Biochemist: The target is a GGDEF domain-containing protein from Pseudoalteromonas.

Target sequence: MLIIDIDHFKSINDEFGHDVGDIILKLLANKYNDIFVDNAQFARLGGEEFGGYLPTSKMLQVSDFCQHLIDLAHSINVKNVRHLTVSIGVAKQTPNEPLDKVMKRAEQALYVAKQTGRDRFEIAPN

Starting minibinder: SDDDDESEEEREYRRRERIEEFNKIDVDEVVDKKEKTAKEAKESNDPKVIKKAKRNAGQILYLYRLAYVVAKEDPEKAERLKNRLQEILNQ

A model of the two together, with the target as the first chain:
């Protein structure tokens, strides 16, 4: 499970207006929807937050996948907003783990990613 | 941190908005529709059915996150929704 959050999104809205923030959300959602393919799941979870669920077979590549999500955020160029970044929290669901526990671990990993510099992903320990 | 960039009023507004959306949900009606769409995709190779099922899966993830975020406000309803959604995900 992945939780993706746009870094400094409030500051973007304050500086450039909410209409620019909405354009960024739509562009980023379109780019991410194009790479969550096959059995992978993607949704906007609210505000500046996106969620993803990768099948177990794709979890071996999760680091490369997360770096790709980060690189796609860097590619967004709307007006003078440059170098848009995201922070990502990742948790691998263990057998019999309830989804709310895996989501909690992903949220905690997201917090670590933000506190250790942003513009990066963090994978929760098992 | 990003949490320091957002005022307490903005965090409370978004939390309240999520609670209001959750209160409008009829758990059985919403889950039954999502389950039906997921089952149809397992029985079809029609690209339109598969595309609908992908959107449906994203909506399931959203509903699960919503139930997780608002669990303290209505623990019984949130637990019902999570359990019903988990049954779909286990199929």
């Amino acid at each position: 499970m992945l939780i993706i959050d746009i870094d400094h999104f409030k500051s973007i809205n304050d500086e450039f207006g909410h209409d620019v923030g909405d354009i960024i959300l739509k562009l980023l959602a379109n780019k991410y929807n194009d790479i969550f393919v096959d059995n992978a799941q993607f949704a906007r979870l609210g505000g500046e937050e996106f969620g993803g669920y990768l099948p177990t077979s794709k979890m071996l590549q999760v680091s490369d996948f997360c770096q790709h999500l980060i690189d796609l955020a860097h590619s967004i160029n709307v007006k003078n907003v440059r170098h848009l970044t995201v922070s990502i929290g990742v948790a691998k669901q263990t057998p019999n783990e309830p989804l709310d526990k895996v989501m909690k671990r992903a949220e905690q990993a997201l917090y670590v990613a933000k506190q250790t510099g942003r513009d990066r992903f963090e994978i929760a320990p098992n | 941190s990003d949490d320091d960039d957002e005022s307490e009023e903005e965090r409370e507004y978004r939390r309240r908005e999520r609670i209001e959306e959750f209160n409008k949900i009829d758990v059985d009606e919403v889950v039954d529709k999502k389950e039906k769409t997921a089952k149809e995709a397992k029985e079809s190779n029609d690209p339109k059915v598969i595309k609908k099922a992908k959107r449906n899966a994203g909506q399931i993830l959203y509903l699960y996150r919503l139930a997780y975020v608002v669990a303290k406000e209505d623990p019984e309803k949130a637990e019902r929704l999570k359990n019903r959604l988990q049954e779909i995900l286990n199929q």

Structural biologist: Every structure and binding outcome here is a prediction from a modeled interface, not a measurement.

Biochemist: The first variant of the binder is E6H+Y64V. What do the original residues touch?

Structural biologist: Glu6, in a loop, rests against target Lys10, and Tyr64, on helix 3, against target Leu99 and Asp100. The pair scores level with the starting design, which remains the running best. His6 finds no lasting partner, while Val64 meets target Leu99 and Met103, perhaps trading one modest contact for another.

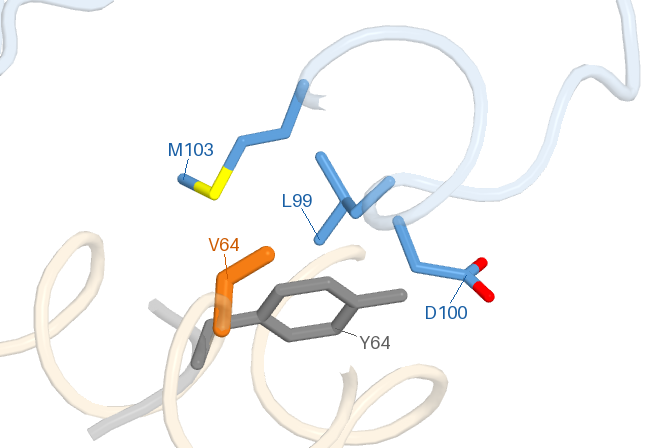
Y64V beside target Leu99, Asp100 and Met103, with the old side chain gray, the new orange and target residues blue. These views use one predicted model apiece and draw its polar contacts as dashes; the text follows the consensus of the predictions, so the two can differ.

Biochemist: What about A38V?

Structural biologist: Ala38, on helix 2, has no regular target contact. The mutation is expected to hurt. Val38 stays clear of the target too, so contacts explain little; a branched side chain may suit the helix less well.

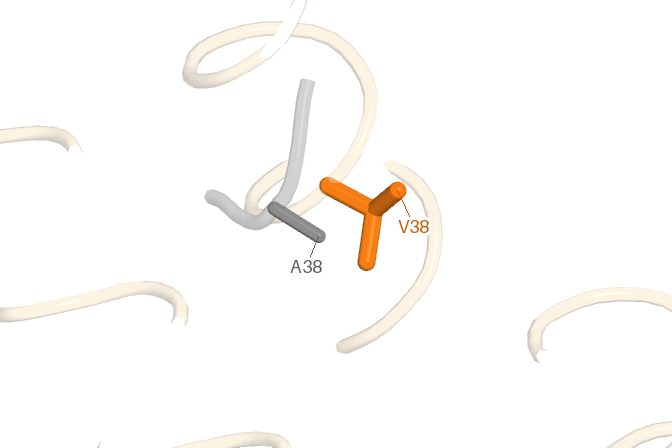
A38V, with no target residue close enough to draw.

Biochemist: And D2W+E6Q, both in the opening loop?

Structural biologist: Asp2 hydrogen-bonds to target His8 and forms a salt bridge with target Arg118, while Glu6 touches target Lys10. The score is about unchanged. Neither replacement holds on to the target, suggesting that these loop contacts are dispensable.

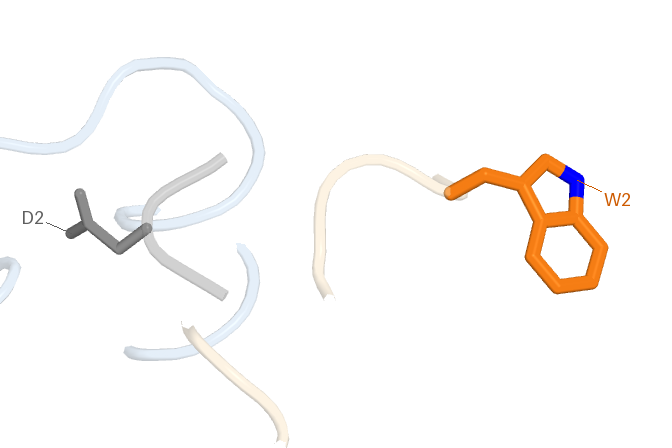
D2W, with the old binder laid onto the new pose and no target residue nearby.

Biochemist: How does Y68P fare?

Structural biologist: Tyr68, on helix 3, lies across target Asp100, Met103 and Lys104 and hydrogen-bonds to target Glu107. The variant scores far below the running best and cannot be placed reliably. Proline removes the ring and probably also distorts the helix.

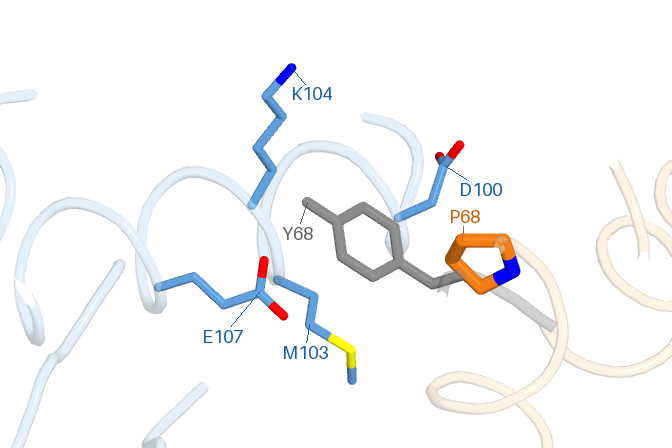
Y68P with target Asp100, Met103, Lys104 and Glu107.

Biochemist: What happens with D2N+R18I?

Structural biologist: Asp2 engages target His8 and Arg118. Arg18, on helix 1, pairs with target Glu49 and hydrogen-bonds to the backbone of target Leu45. The variant underperforms badly in silico, with no trustworthy binding mode. Since tryptophan is tolerated at position 2, I suspect R18I, but nothing isolates it.

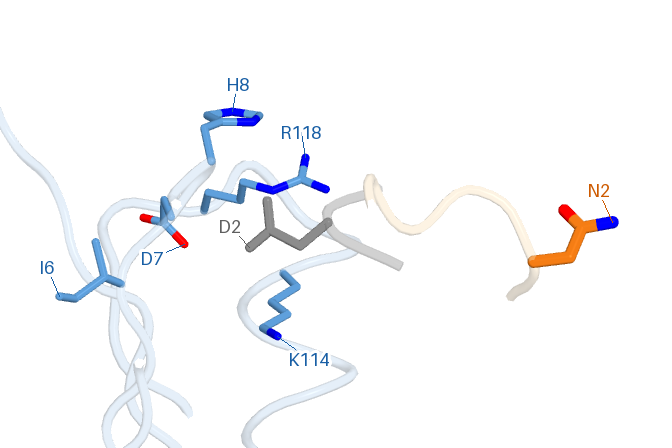
D2N laid onto the earlier pose, near target His8, Lys114 and Arg118.

Biochemist: And reversing a charge with R65E?

Structural biologist: Arg65, on helix 3, lies against target Leu45 and Met103 and bridges to target Glu49 and Glu107. Glutamate is far inferior by the score, and its pose is uncertain. A negative charge between those acids would likely turn attraction into repulsion.

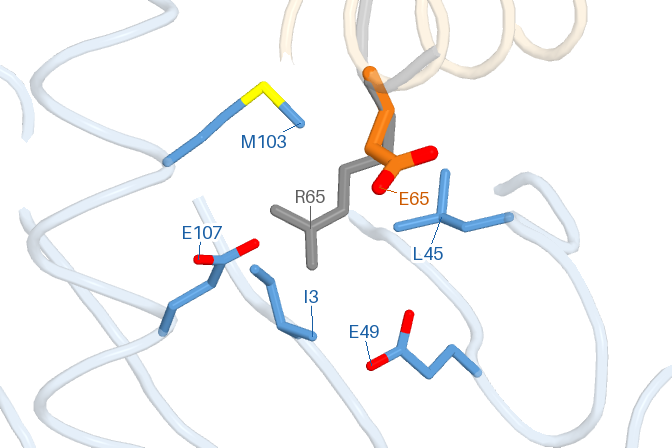
R65E amid target Leu45, Glu49, Met103 and Glu107.

Biochemist: What does Y62Q do?

Structural biologist: Tyr62, also on helix 3, leans on target Leu45. The mutation is expected to make little difference, so the starting design stays. Gln62 touches target Ala43 and hydrogen-bonds to the backbone of target Arg44, plausibly offsetting the lost ring.

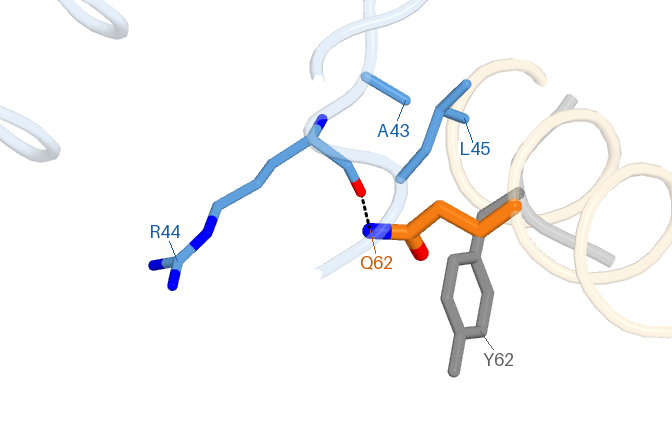
Y62Q beside target Ala43, Arg44 and Leu45.

Biochemist: And Y64F?

Structural biologist: Tyr64 sits against target Leu99 and Asp100. This variant scores above the starting design and becomes the running best. Phe64 keeps those partners and adds target Met103, while binder Gln86 reaches target Pro98. A ring without the hydroxyl probably suits this largely nonpolar patch.

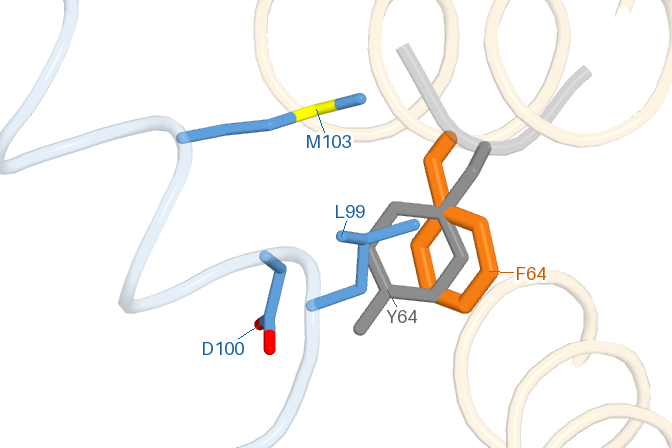
Y64F against target Leu99, Asp100 and Met103.

Biochemist: On that background, what about E10D?

Structural biologist: Binder Glu10, on helix 1, touches target Lys10. The variant performs about equally in silico and is not kept. Asp10 adds a salt bridge to that lysine, but such pairs may be worth little when water competes for them.

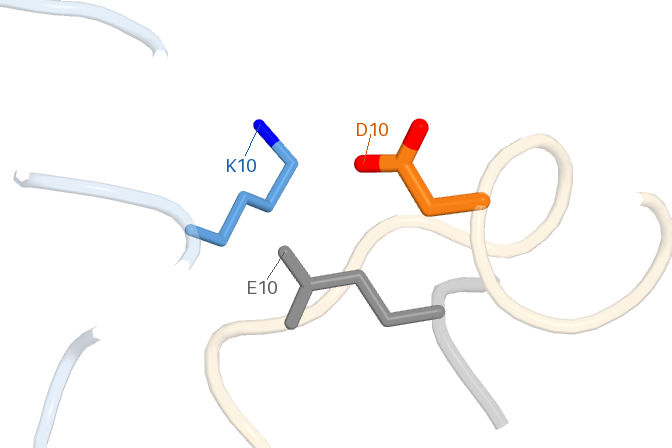
E10D next to target Lys10.

Biochemist: How about K82Y?

Structural biologist: Lys82, on helix 4, lies against target Asp100 and forms a salt bridge with it. Tyrosine scores below the running best. It still touches the aspartate, without the charge pairing, and binder Lys54 loses backbone hydrogen bonds to target Asp38 and Ala40. The rigid ring may fit awkwardly.

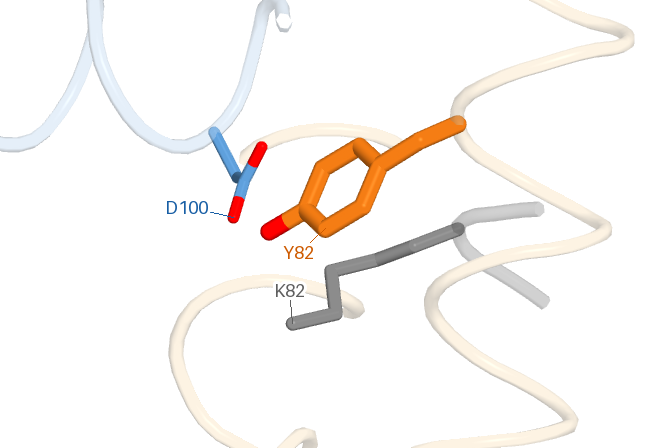
K82Y beside target Asp100.

Biochemist: And K82M?

Structural biologist: It replaces the same lysine paired with target Asp100. This variant outperforms the running best in silico and takes its place. Met82 only grazes the aspartate, while binder Leu61 gains target Ala43 and Gly51. The salt bridge and those Lys54 bonds vanish here too, so their loss alone cannot explain tyrosine's result. A slim, flexible side chain may let the helices settle better.

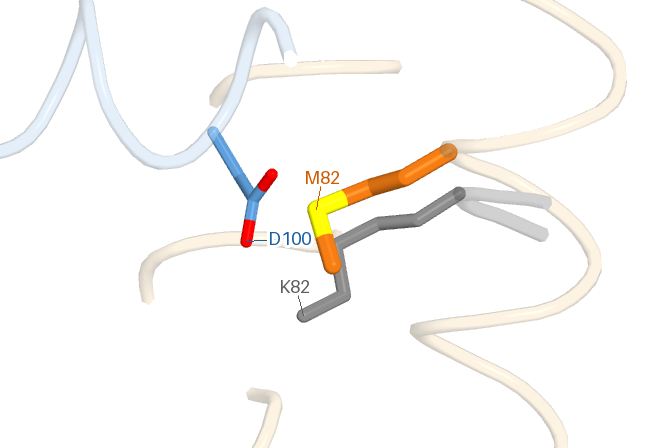
K82M beside target Asp100.

Biochemist: With Phe64 and Met82 in place, what does F64V do?

Structural biologist: Phe64 covers target Leu99, Asp100 and Met103. Valine is inferior by the score. It retains the leucine and methionine but misses the aspartate, probably covering too little surface. That fits its earlier tie, which was against tyrosine and alongside E6H.

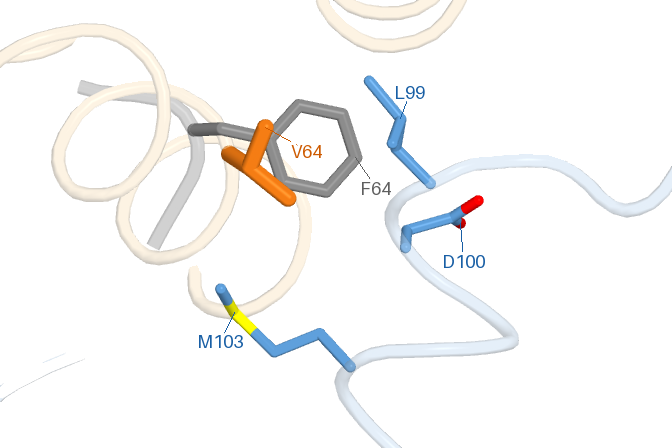
F64V with target Leu99, Asp100 and Met103.

Biochemist: What about G58W+L61Y?

Structural biologist: Both are on helix 3, where Gly58 skims target Phe42 and Ala43, and Leu61 nestles against target Ala43, Gly51 and Gly52. The pair is expected to hurt greatly, and no dependable complex emerges. Crowding against the target's strands seems likely, though either ring could be responsible.

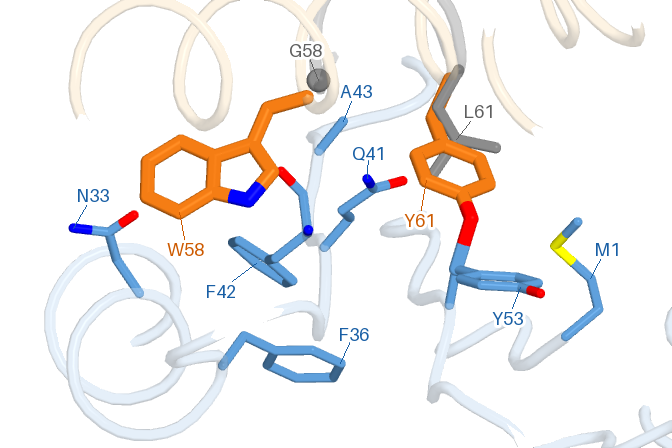
G58W+L61Y near target Gln41, Phe42, Ala43 and Tyr53.

Biochemist: And F64M?

Structural biologist: Again the starting point is the ring spanning target Leu99, Asp100 and Met103. The variant underperforms in silico. Met64 reaches only the leucine, and binder Gln86 loses its hydrogen bond to that residue's backbone. Hydrophobicity alone seems insufficient without the broad, flat shape.

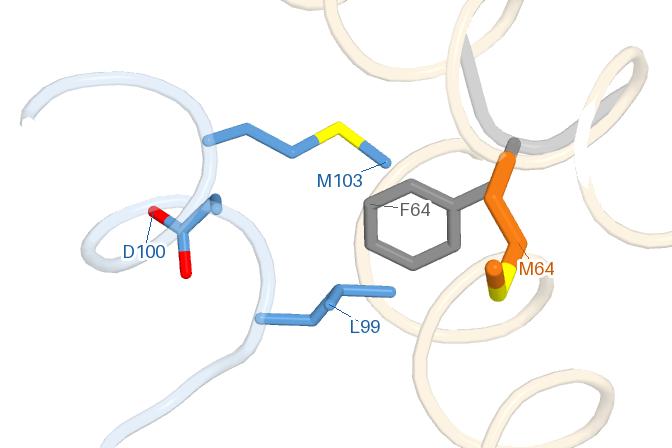
F64M with target Leu99, Asp100 and Met103.

Biochemist: How does E6L+G58A compare?

Structural biologist: Glu6 now only brushes target Lys10, as Gly58 does target Phe42 and Ala43. The pair is superior by the score and becomes the running best. Leu6 remains peripheral, Ala58 sits against target Ala43, and binder Leu61 shifts toward target Gln41 and Phe42. Alanine may fill a small gap and steady the helix, but neither mutation is assessed alone.

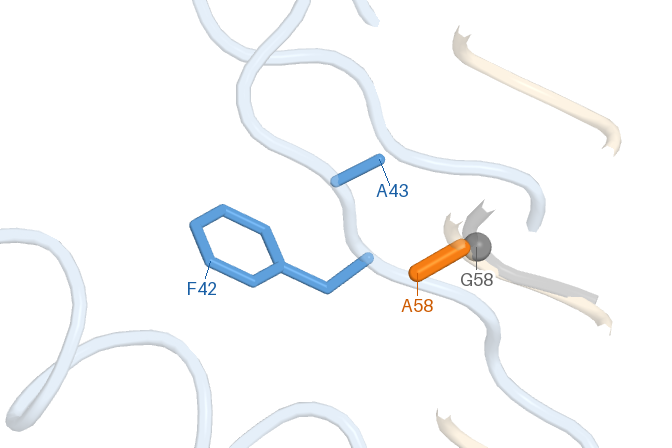
G58A facing target Phe42 and Ala43.

Biochemist: And R14N?

Structural biologist: Arg14, on helix 1, forms a salt bridge with target Glu48. The variant scores about the same, so arginine stays. Asn14 makes no persistent contact, suggesting that the bridge contributes little.

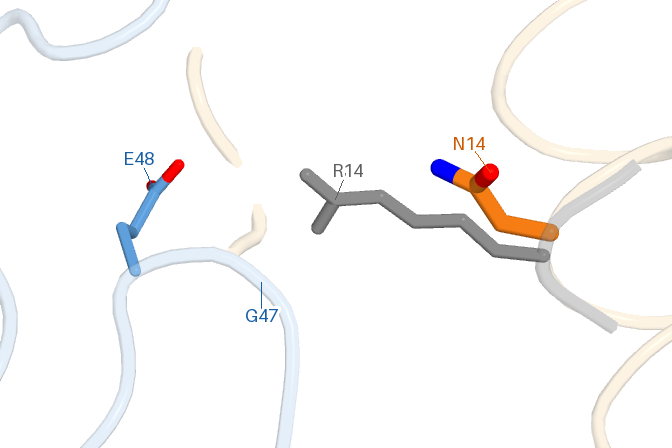
R14N near target Gly47 and Glu48.

Biochemist: Which design is best overall?

Structural biologist: The one carrying E6L+G58A+Y64F+K82M. It scores far above the starting design, with a confidently predicted interface.

Final sequence: SDDDDLSEEEREYRRRERIEEFNKIDVDEVVDKKEKTAKEAKESNDPKVIKKAKRNAAQILYLFRLAYVVAKEDPEKAERLMNRLQEILNQ

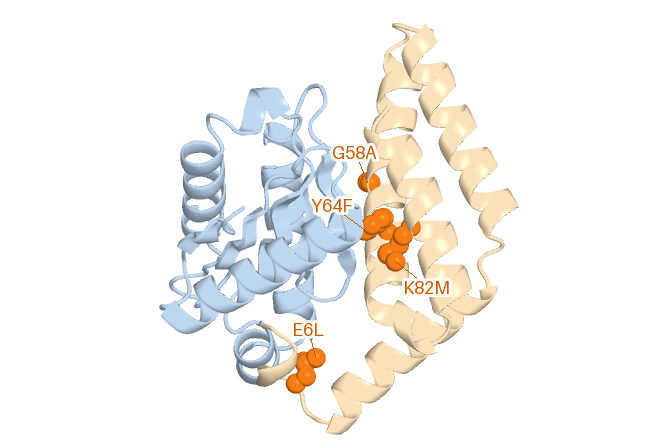
The final complex, with the target pale blue, the binder pale orange and side chains that differ from the start as orange spheres.

Biochemist: So what does this target want from a binder?

Structural biologist: The predictions favor an interface built on helix 3. They favor phenylalanine at 64 over target Leu99, Asp100 and Met103, arginine at 65 between target Glu49 and Glu107, and tyrosine at 68 along the target's helix. Against the target's strands, the best design has small Ala58 and aliphatic Leu61, though the evidence there comes from paired mutations. At 82, flexible methionine is preferred to lysine or tyrosine, and Arg18 is prudent to keep. Binder positions 2, 6, 10, 14 and 62 look more forgiving.

The predictions argue against an acid at 65, proline at 68, large rings at 58 and 61 together, valine or methionine in place of Phe64, and valine at 38.